# Side-chain changes in a minibinder against a Vibrio FG-GAP repeat protein

The site on the FG-GAP repeat protein of Vibrio quintilis combined strands and loops bearing greasy and charged side chains. A binder there had to cover nonpolar surface without leaving polar groups unpaired. All structures and binding outcomes below came from a predictive model, and none was measured experimentally.

Target: MTDVNGDGKADVVGFGNAGVYVSLSTGTGFTSPSLWVKQYGHDAGGGRVTKHPRMMADVNGDGKADVVGFSDDGVYYSLSQKTSFASPVHAIQKFGYVADGWRIDKHPRMMADINGDGKADIVGFANNGVHVSLSPLSK

Starting binder: QRRVFVQEQIEIVDDKPRIVMSIISGRGNVSTKLTVVSNTPDEFLFRLSLTYLDKKGEEKVKRTLIILLRKTEDFDQIIIRATFLLD

Structure prediction before any mutation:
């Protein structure tokens, strides 16, 4: 398990109207929230909590939690760059609200390391069975 | 030292925060308490108390986090990631 900047302390990740904000632990408190990527938000990216799951997971195995978004047209990753998140990369055209018709109330989706390689993979529970997509990313 | 990871997922609907998922790595349990400290037109302030309990149910480590959200950012989801260091 990792944190967003790899320092082993508490961090707060917020999904707001302009995107993803991060507040880092300073030991006794938190830094002011900084906007780390202008996506995955209500206004920036069209994210809706009722349609588009948003998660944190280490998808490239580098010890830093990355943003994972389940959008209309599939899954996007934004890799942590320690002080920001990279621009989203379209990982796969599956597991989305439009891409294969995934619904939060029916089809759980999660990130887990399925093959033991230290990278979180996509796992989804559809009406017709379990769907898996292994992370192709490298540190 | 041993490290235990905790992730708390909180959704905010109509200015009411609610813990919707708690994830813990390893053995033991985490007792979580969410308290709204203040809710003004400009800011939303809440306190999250996390207590790591050993296998016998005894408190080993406690952390208290104060979370301030500006209303202008209109957060609808917060993910808190924390690590406990155990001896």
């Amino acid at each position: 398990m990792t944190d967003v900047n790899g320092d082993g302390k508490a961090d707060v990740v917020g999904f707001g109207n302009a995107g993803v904000y991060v507040s880092l632990s300073t030991g006794t408190g938190f830094t002011s929230p900084s906007l780390w990527v202008k996506q995955y938000g209500h206004d920036a990216g069209g994210g809706r909590v009722t349609k588009h799951p948003r998660m944190m997971a280490d998808v490239n195995g580098d010890g830093k939690a990355d943003v994972v978004g389940f959008s209309d047209d599939g899954v996007y990753y934004s890799l942590s760059q320690k002080t920001s998140f990279a621009s989203p990369v379209h990982a796969i055209q599956k597991f989305g609200y439009v891409a294969d018709g995934w619904r939060i109330d029916k089809h759980p989706r999660m990130m887990a390391d399925i093959n033991g390689d230290g990278k979180a993979d996509i796992v989804g529970f559809a009406n017709n069975g379990v769907h898996v997509s292994l992370s192709p990313l490298s540190k | 030292q041993r490290r235990v990871f905790v992730q708390e997922q909180i959704e905010i609907v109509d200015d009411k925060p609610r813990i919707v998922m708690s994830i813990i790595s390893g053995r033991g349990n985490v007792s979580t308490k969410l308290t709204v400290v203040s809710n003004t037109p400009d800011e939303f302030l809440f306190r999250l108390s996390l207590t790591y309990l050993d296998k016998k149910g005894e408190e080993k480590v406690k952390r208290t986090l104060i979370i301030l959200l500006r209303k202008t950012e209109d957060f609808d989801q917060i993910i808190i990631r924390a690590t406990f260091l155990l001896d």

The 87-residue binder paired its sixth strand with target Asp11, Val13 and Phe15 through backbone hydrogen bonds. Each variant changed the best binder so far, called the template, and was compared with it.

## 1. Positions 7, 75 and 79

Changing glutamine 7 to threonine, phenylalanine 75 to lysine and isoleucine 79 to valine sharply decreased predicted affinity, leaving no reliable complex. Binder Phe75 had covered target Gly14 through Gly16 and Tyr21, while Ile79 met target Phe15, Met55 and Met56. A charge on the first patch or less bulk on the second could have been responsible.

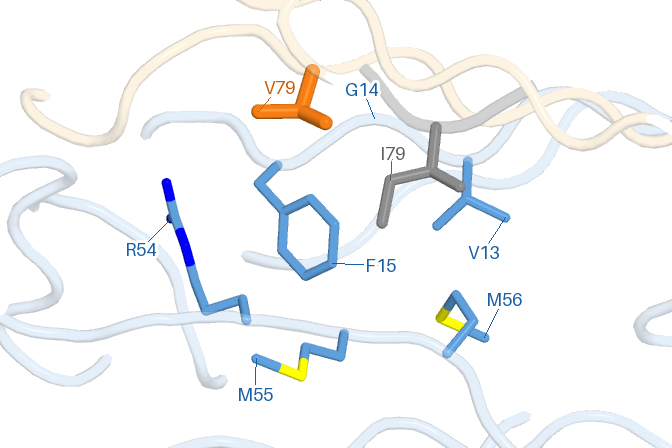
Isoleucine 79 to valine, overlaid on the template pose near target Phe15, Met55 and Met56, with the old side chain gray, the new orange and target residues blue. The close-ups each come from a single predicted structure, whose polar contacts are dashed; the discussion ignores those that don't recur across predictions.

## 2. Positions 44 and 82

Phenylalanine 44 to tyrosine with alanine 82 to tyrosine increased predicted affinity, and this variant became the template. Binder position 44 stayed clear of the target, and position 82 still touched target Ala10, so the contacts did not explain the gain.

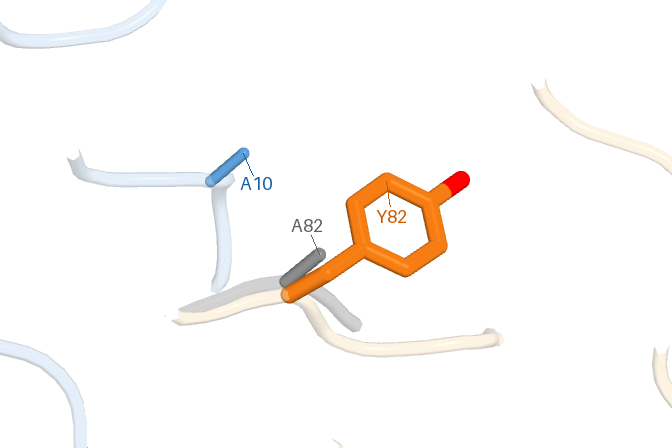
Alanine 82 to tyrosine beside target Ala10.

## 3. Positions 9 and 65

Glutamine 9 to asparagine with leucine 65 to valine was predicted to weaken binding greatly, and no dependable pose emerged. Binder Gln9 had only grazed target Arg54. Leu65, initially against target Phe30, had no stable contact in this template. Lost contacts therefore explained little.

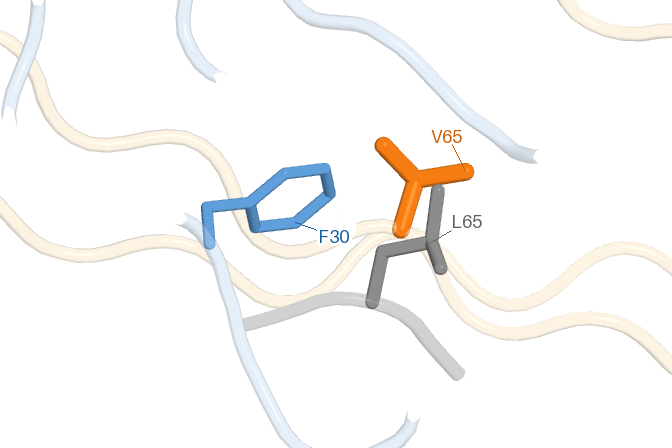
Leucine 65 to valine, overlaid on the template pose near target Phe30.

## 4. Positions 11, 76 and 77

With glutamate 11 to phenylalanine, aspartate 76 to valine and glutamine 77 to tyrosine, predicted affinity was far lower and placement uncertain. Binder Glu11 had touched target Val49, while Asp76 formed a salt bridge and Gln77 hydrogen bonds with target Arg54. Valine could not pair with that charge, a plausible contributor.

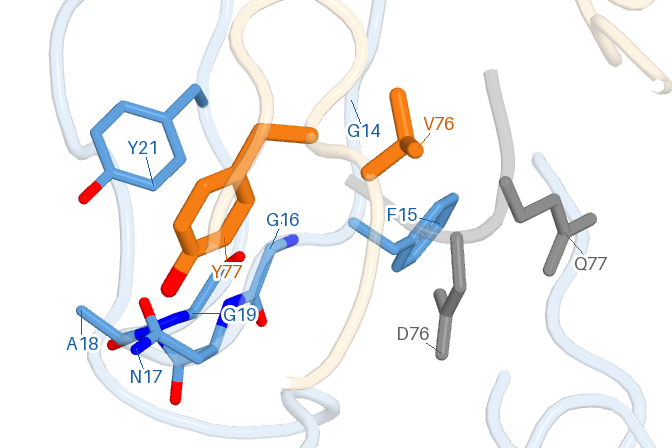
Glutamine 77 to tyrosine and aspartate 76 to valine, overlaid on the template pose near target Gly14 through Gly19 and Tyr21.

## 5. Positions 5 and 65

Phenylalanine 5 to lysine with leucine 65 to valine made the binder much less likely to bind, by the model, which found no settled arrangement. Binder Phe5 had rested on target Met1, but the change at 65, shared with variant 3, was equally suspect.

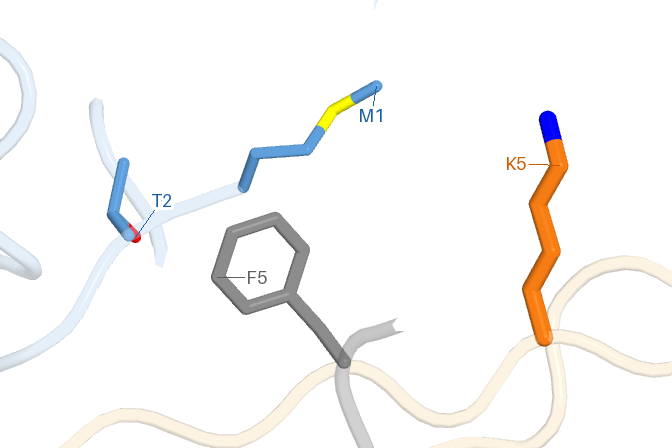
Phenylalanine 5 to lysine, overlaid on the template pose near target Met1 and Thr2.

## 6. Positions 65 and 79

Predicted affinity decreased steeply with leucine 65 to tyrosine and isoleucine 79 to valine, and the pose was unresolved. Valine, one carbon shorter, may have underfilled the space beside target Phe15, Met55 and Met56, although the tyrosine could also have contributed.

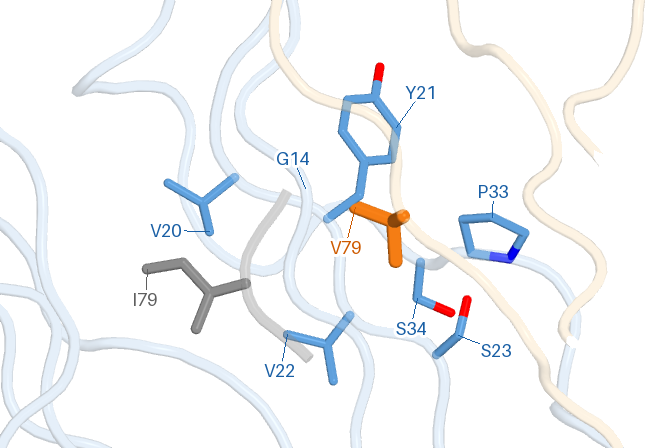
Isoleucine 79 to valine, overlaid on the template pose with target Gly14, Tyr21 and Pro33.

## 7. Positions 75 and 78

Phenylalanine 75 to threonine with isoleucine 78 to valine greatly lowered predicted affinity and gave no trustworthy complex. Binder Ile78 had only brushed target Val12 through Gly14. The likelier cause was losing the Phe75 ring, whose flat face suited the target's exposed glycines and Tyr21.

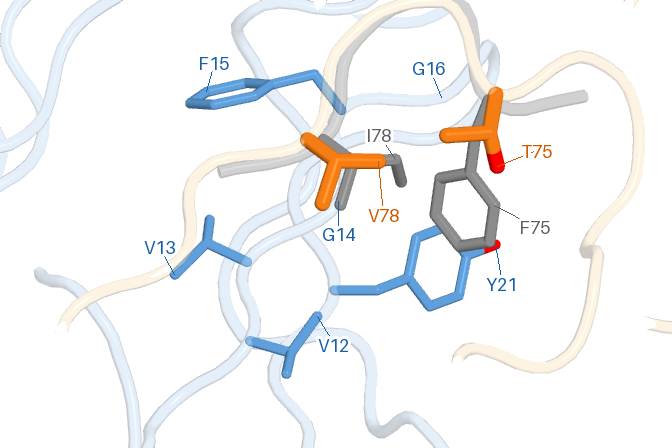
Phenylalanine 75 to threonine and isoleucine 78 to valine near target Val12 through Gly16 and Tyr21.

## 8. Positions 7, 77 and 81

Glutamine 7 to valine, glutamine 77 to threonine and arginine 81 to tyrosine left predicted affinity about unchanged, and the template was retained. Despite a shifted pose, binder Thr77 still hydrogen-bonded to target Phe15 and Arg54. Binder Tyr81 kept the backbone pairing with target Asp11, trading Thr2 and Met56 for Ala65. Preserved strand pairing may have explained the tolerance.

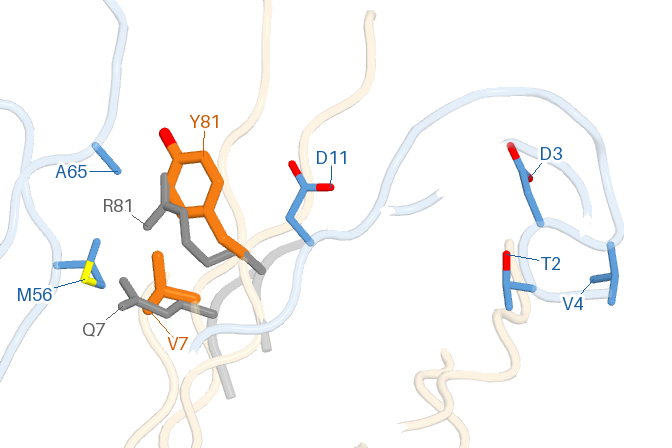
Arginine 81 to tyrosine and glutamine 7 to valine near target Thr2, Asp11, Met56 and Ala65.

## 9. Positions 7 and 75

Glutamine 7 to histidine with phenylalanine 75 to leucine was predicted to weaken binding severely. Binder position 7 still skimmed target Met56, but Leu75 reached only target Gly14, losing Phe15, Gly16 and Tyr21. The pose moved, and binder Glu73 lost its backbone bond to target Asn17. Hydrophobicity without a ring appeared insufficient at 75.

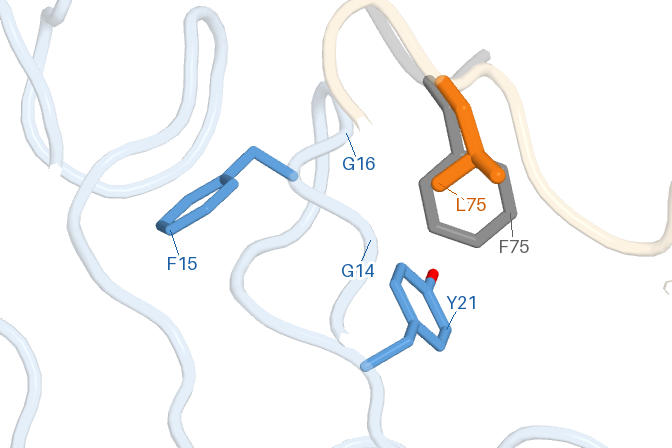
Phenylalanine 75 to leucine near target Gly14, Phe15, Gly16 and Tyr21.

## 10. Positions 3 and 78

After arginine 3 to tryptophan and isoleucine 78 to tryptophan, predicted affinity was much lower, with no credible pose. Both original residues had made only glancing contacts, Arg3 with target Gly8. The bulky rings may have crowded the interface or disturbed the binder's fold.

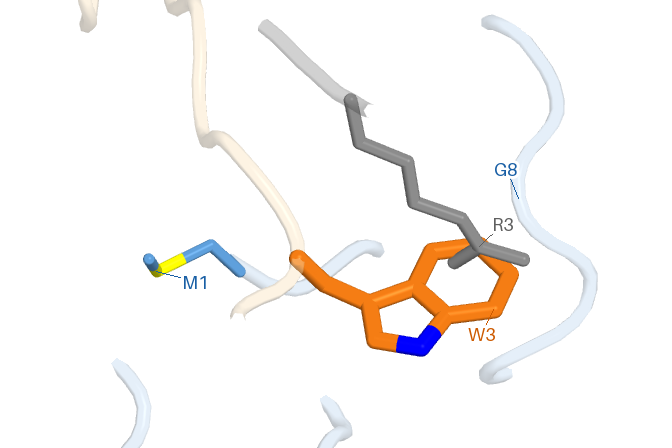
Arginine 3 to tryptophan, overlaid on the template pose near target Met1 and Gly8.

## 11. Positions 5 and 76

Phenylalanine 5 to alanine with aspartate 76 to phenylalanine made binding far less likely, by the model, and docking was uncertain. The changes removed the ring against target Met1 and, as in variant 4, the carboxylate facing target Arg54. Neither loss was isolated.

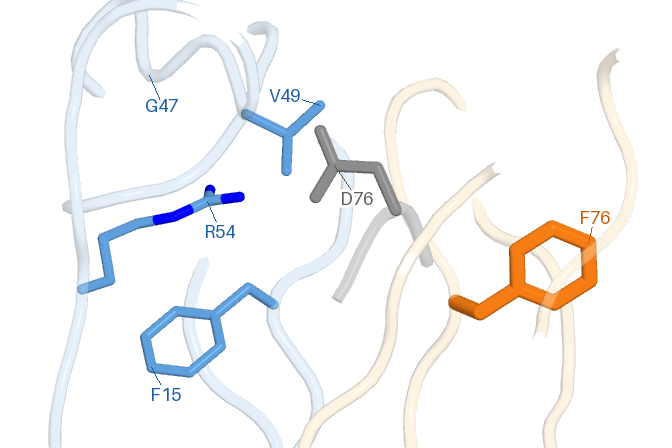
Aspartate 76 to phenylalanine, overlaid on the template pose near target Phe15, Val49 and Arg54.

## 12. Positions 65 and 66

Leucine 65 to tryptophan with isoleucine 66 to phenylalanine decreased predicted affinity. Binder Trp65 reached target Asp3, and the faint contact at 66 moved from target Phe30 to Met1 and Thr2. Binder Arg81 lost its hydrogen bond to the target Thr2 backbone, suggesting that the added bulk disturbed this edge.

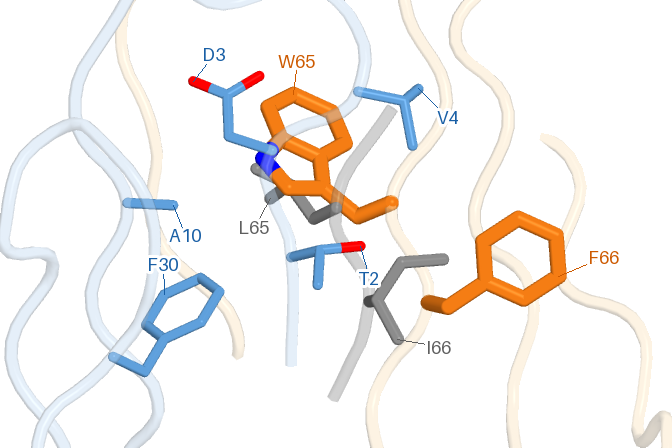
Leucine 65 to tryptophan and isoleucine 66 to phenylalanine near target Thr2, Asp3 and Phe30.

## 13. Positions 5 and 79

A large decrease in predicted affinity followed phenylalanine 5 to proline and isoleucine 79 to alanine, and no convincing complex formed. Proline could have disrupted the binder's first strand, while alanine offered little to target Phe15, Met55 and Met56.

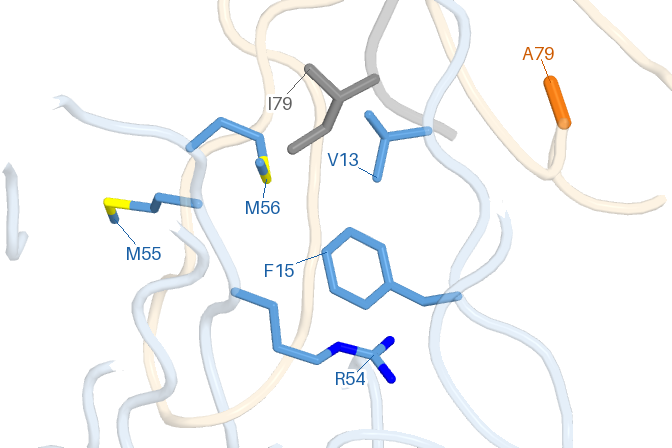
Isoleucine 79 to alanine, overlaid on the template pose near target Phe15, Met55 and Met56.

## 14. Positions 25, 60 and 68

Serine 25 to arginine, lysine 60 to arginine and leucine 68 to arginine were together predicted to strengthen binding, giving a new template. Of these, only Arg68 touched the target, lightly at Met1. Binder Arg63 gained a salt bridge with target Asp7, suggesting an indirect benefit. Binder Phe5 left target Met1 and Arg81 lost its bond to the target Thr2 backbone, so neither contact appeared essential.

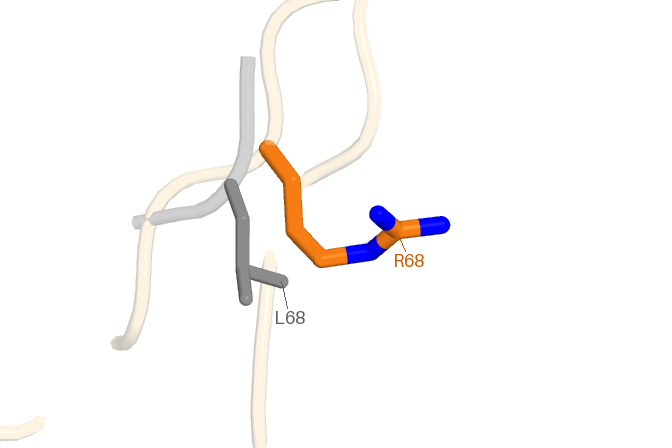
Leucine 68 to arginine, with no target residue close enough to draw.

## 15. Positions 41 and 82

Predicted affinity was higher with proline 41 to lysine and tyrosine 82 to alanine, and both were carried forward. Binder Lys41 made no lasting target contact. Tyr82 had by then acquired a hydrogen bond to target Asp3 and contacts with Gly8 and Lys9, but alanine kept only Ala10. Meanwhile, binder Arg70, Glu73 and Phe75 gained target Ser32, Tyr21 and Pro33 interactions, respectively, possibly reflecting better seating.

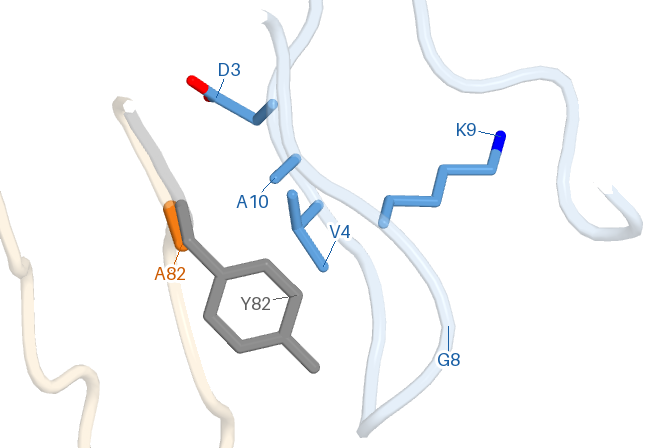
Tyrosine 82 to alanine near target Asp3, Gly8, Lys9 and Ala10.

## 16. Positions 63 and 85

Arginine 63 to lysine with leucine 85 to lysine gave similar predicted affinity, so the template stayed. Binder Arg63 had no persistent contact in this template, whereas Lys63 formed a salt bridge with target Asp7. Binder Lys85 hydrogen-bonded to the same residue backbone to backbone. Solvent exposure may have limited the value of these additions.

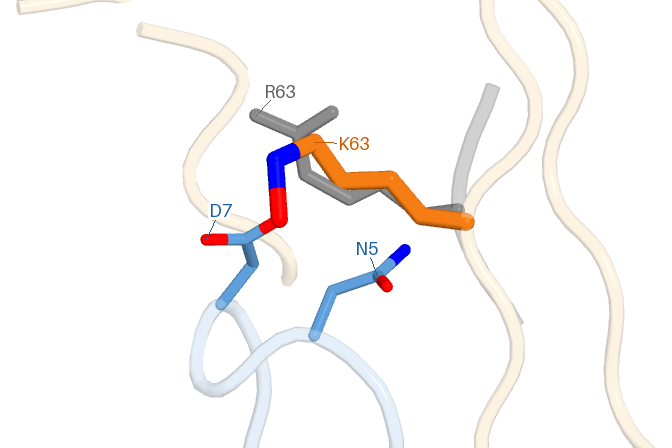
Arginine 63 to lysine near target Asn5 and Asp7.

## 17. Positions 63, 73 and 85

Arginine 63 to lysine, glutamate 73 to alanine and leucine 85 to isoleucine hardly altered predicted affinity and were not adopted. Binder Lys63 again paired with target Asp7, which Ile85 merely grazed. Binder Ala73 still touched target Tyr21 but lost the hydrogen bonds to Asn17 and Tyr21. Either those bonds mattered little or the salt bridge compensated.

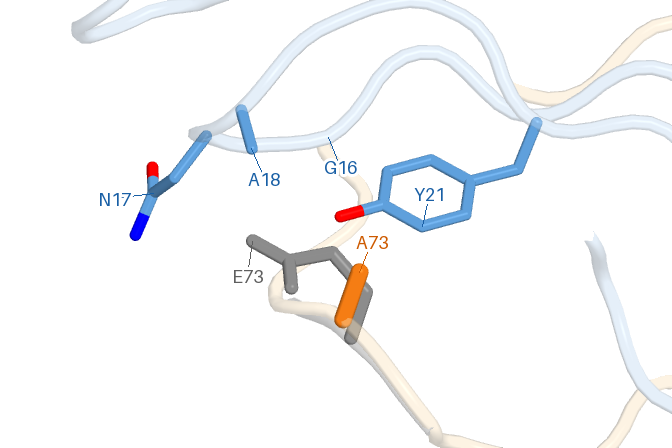
Glutamate 73 to alanine near target Gly16, Asn17 and Tyr21.

## The resulting design

Variant 15 was the best overall, with a confidently modelled interface and far higher predicted affinity than the start. It carried Arg25, Lys41, Tyr44, Arg60 and Arg68, none a substantial target contact.

Final binder: QRRVFVQEQIEIVDDKPRIVMSIIRGRGNVSTKLTVVSNTKDEYLFRLSLTYLDKKGEERVKRTLIIRLRKTEDFDQIIIRATFLLD

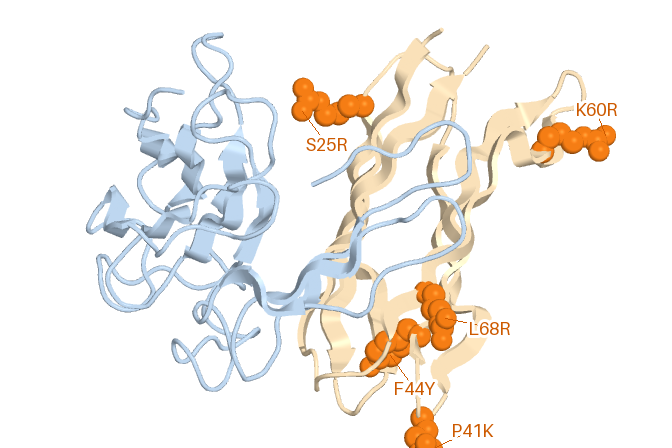
The final complex, with the target pale blue, the binder pale orange and side chains differing from the start as orange spheres.

The predictions favored a binder strand pairing residues 76, 77, 79 and 81 with the backbone of target Phe15, Val13 and Asp11. They favored an aromatic ring at binder 75 over target Gly14 and Tyr21, aspartate at 76 and a compact hydrogen-bonding side chain at 77 facing target Arg54, and isoleucine at 79 against target Phe15, Met55 and Met56. Binder positions 73, 81 and 82 were more permissive.

The predictions argued against losing the ring at 75, removing the charge at 76 or shortening 79. Replacing binder Phe5, Leu65 or Ile78 also always accompanied lower predicted affinity, despite their limited target contact. Because changes always came in groups, each of these preferences remained an inference.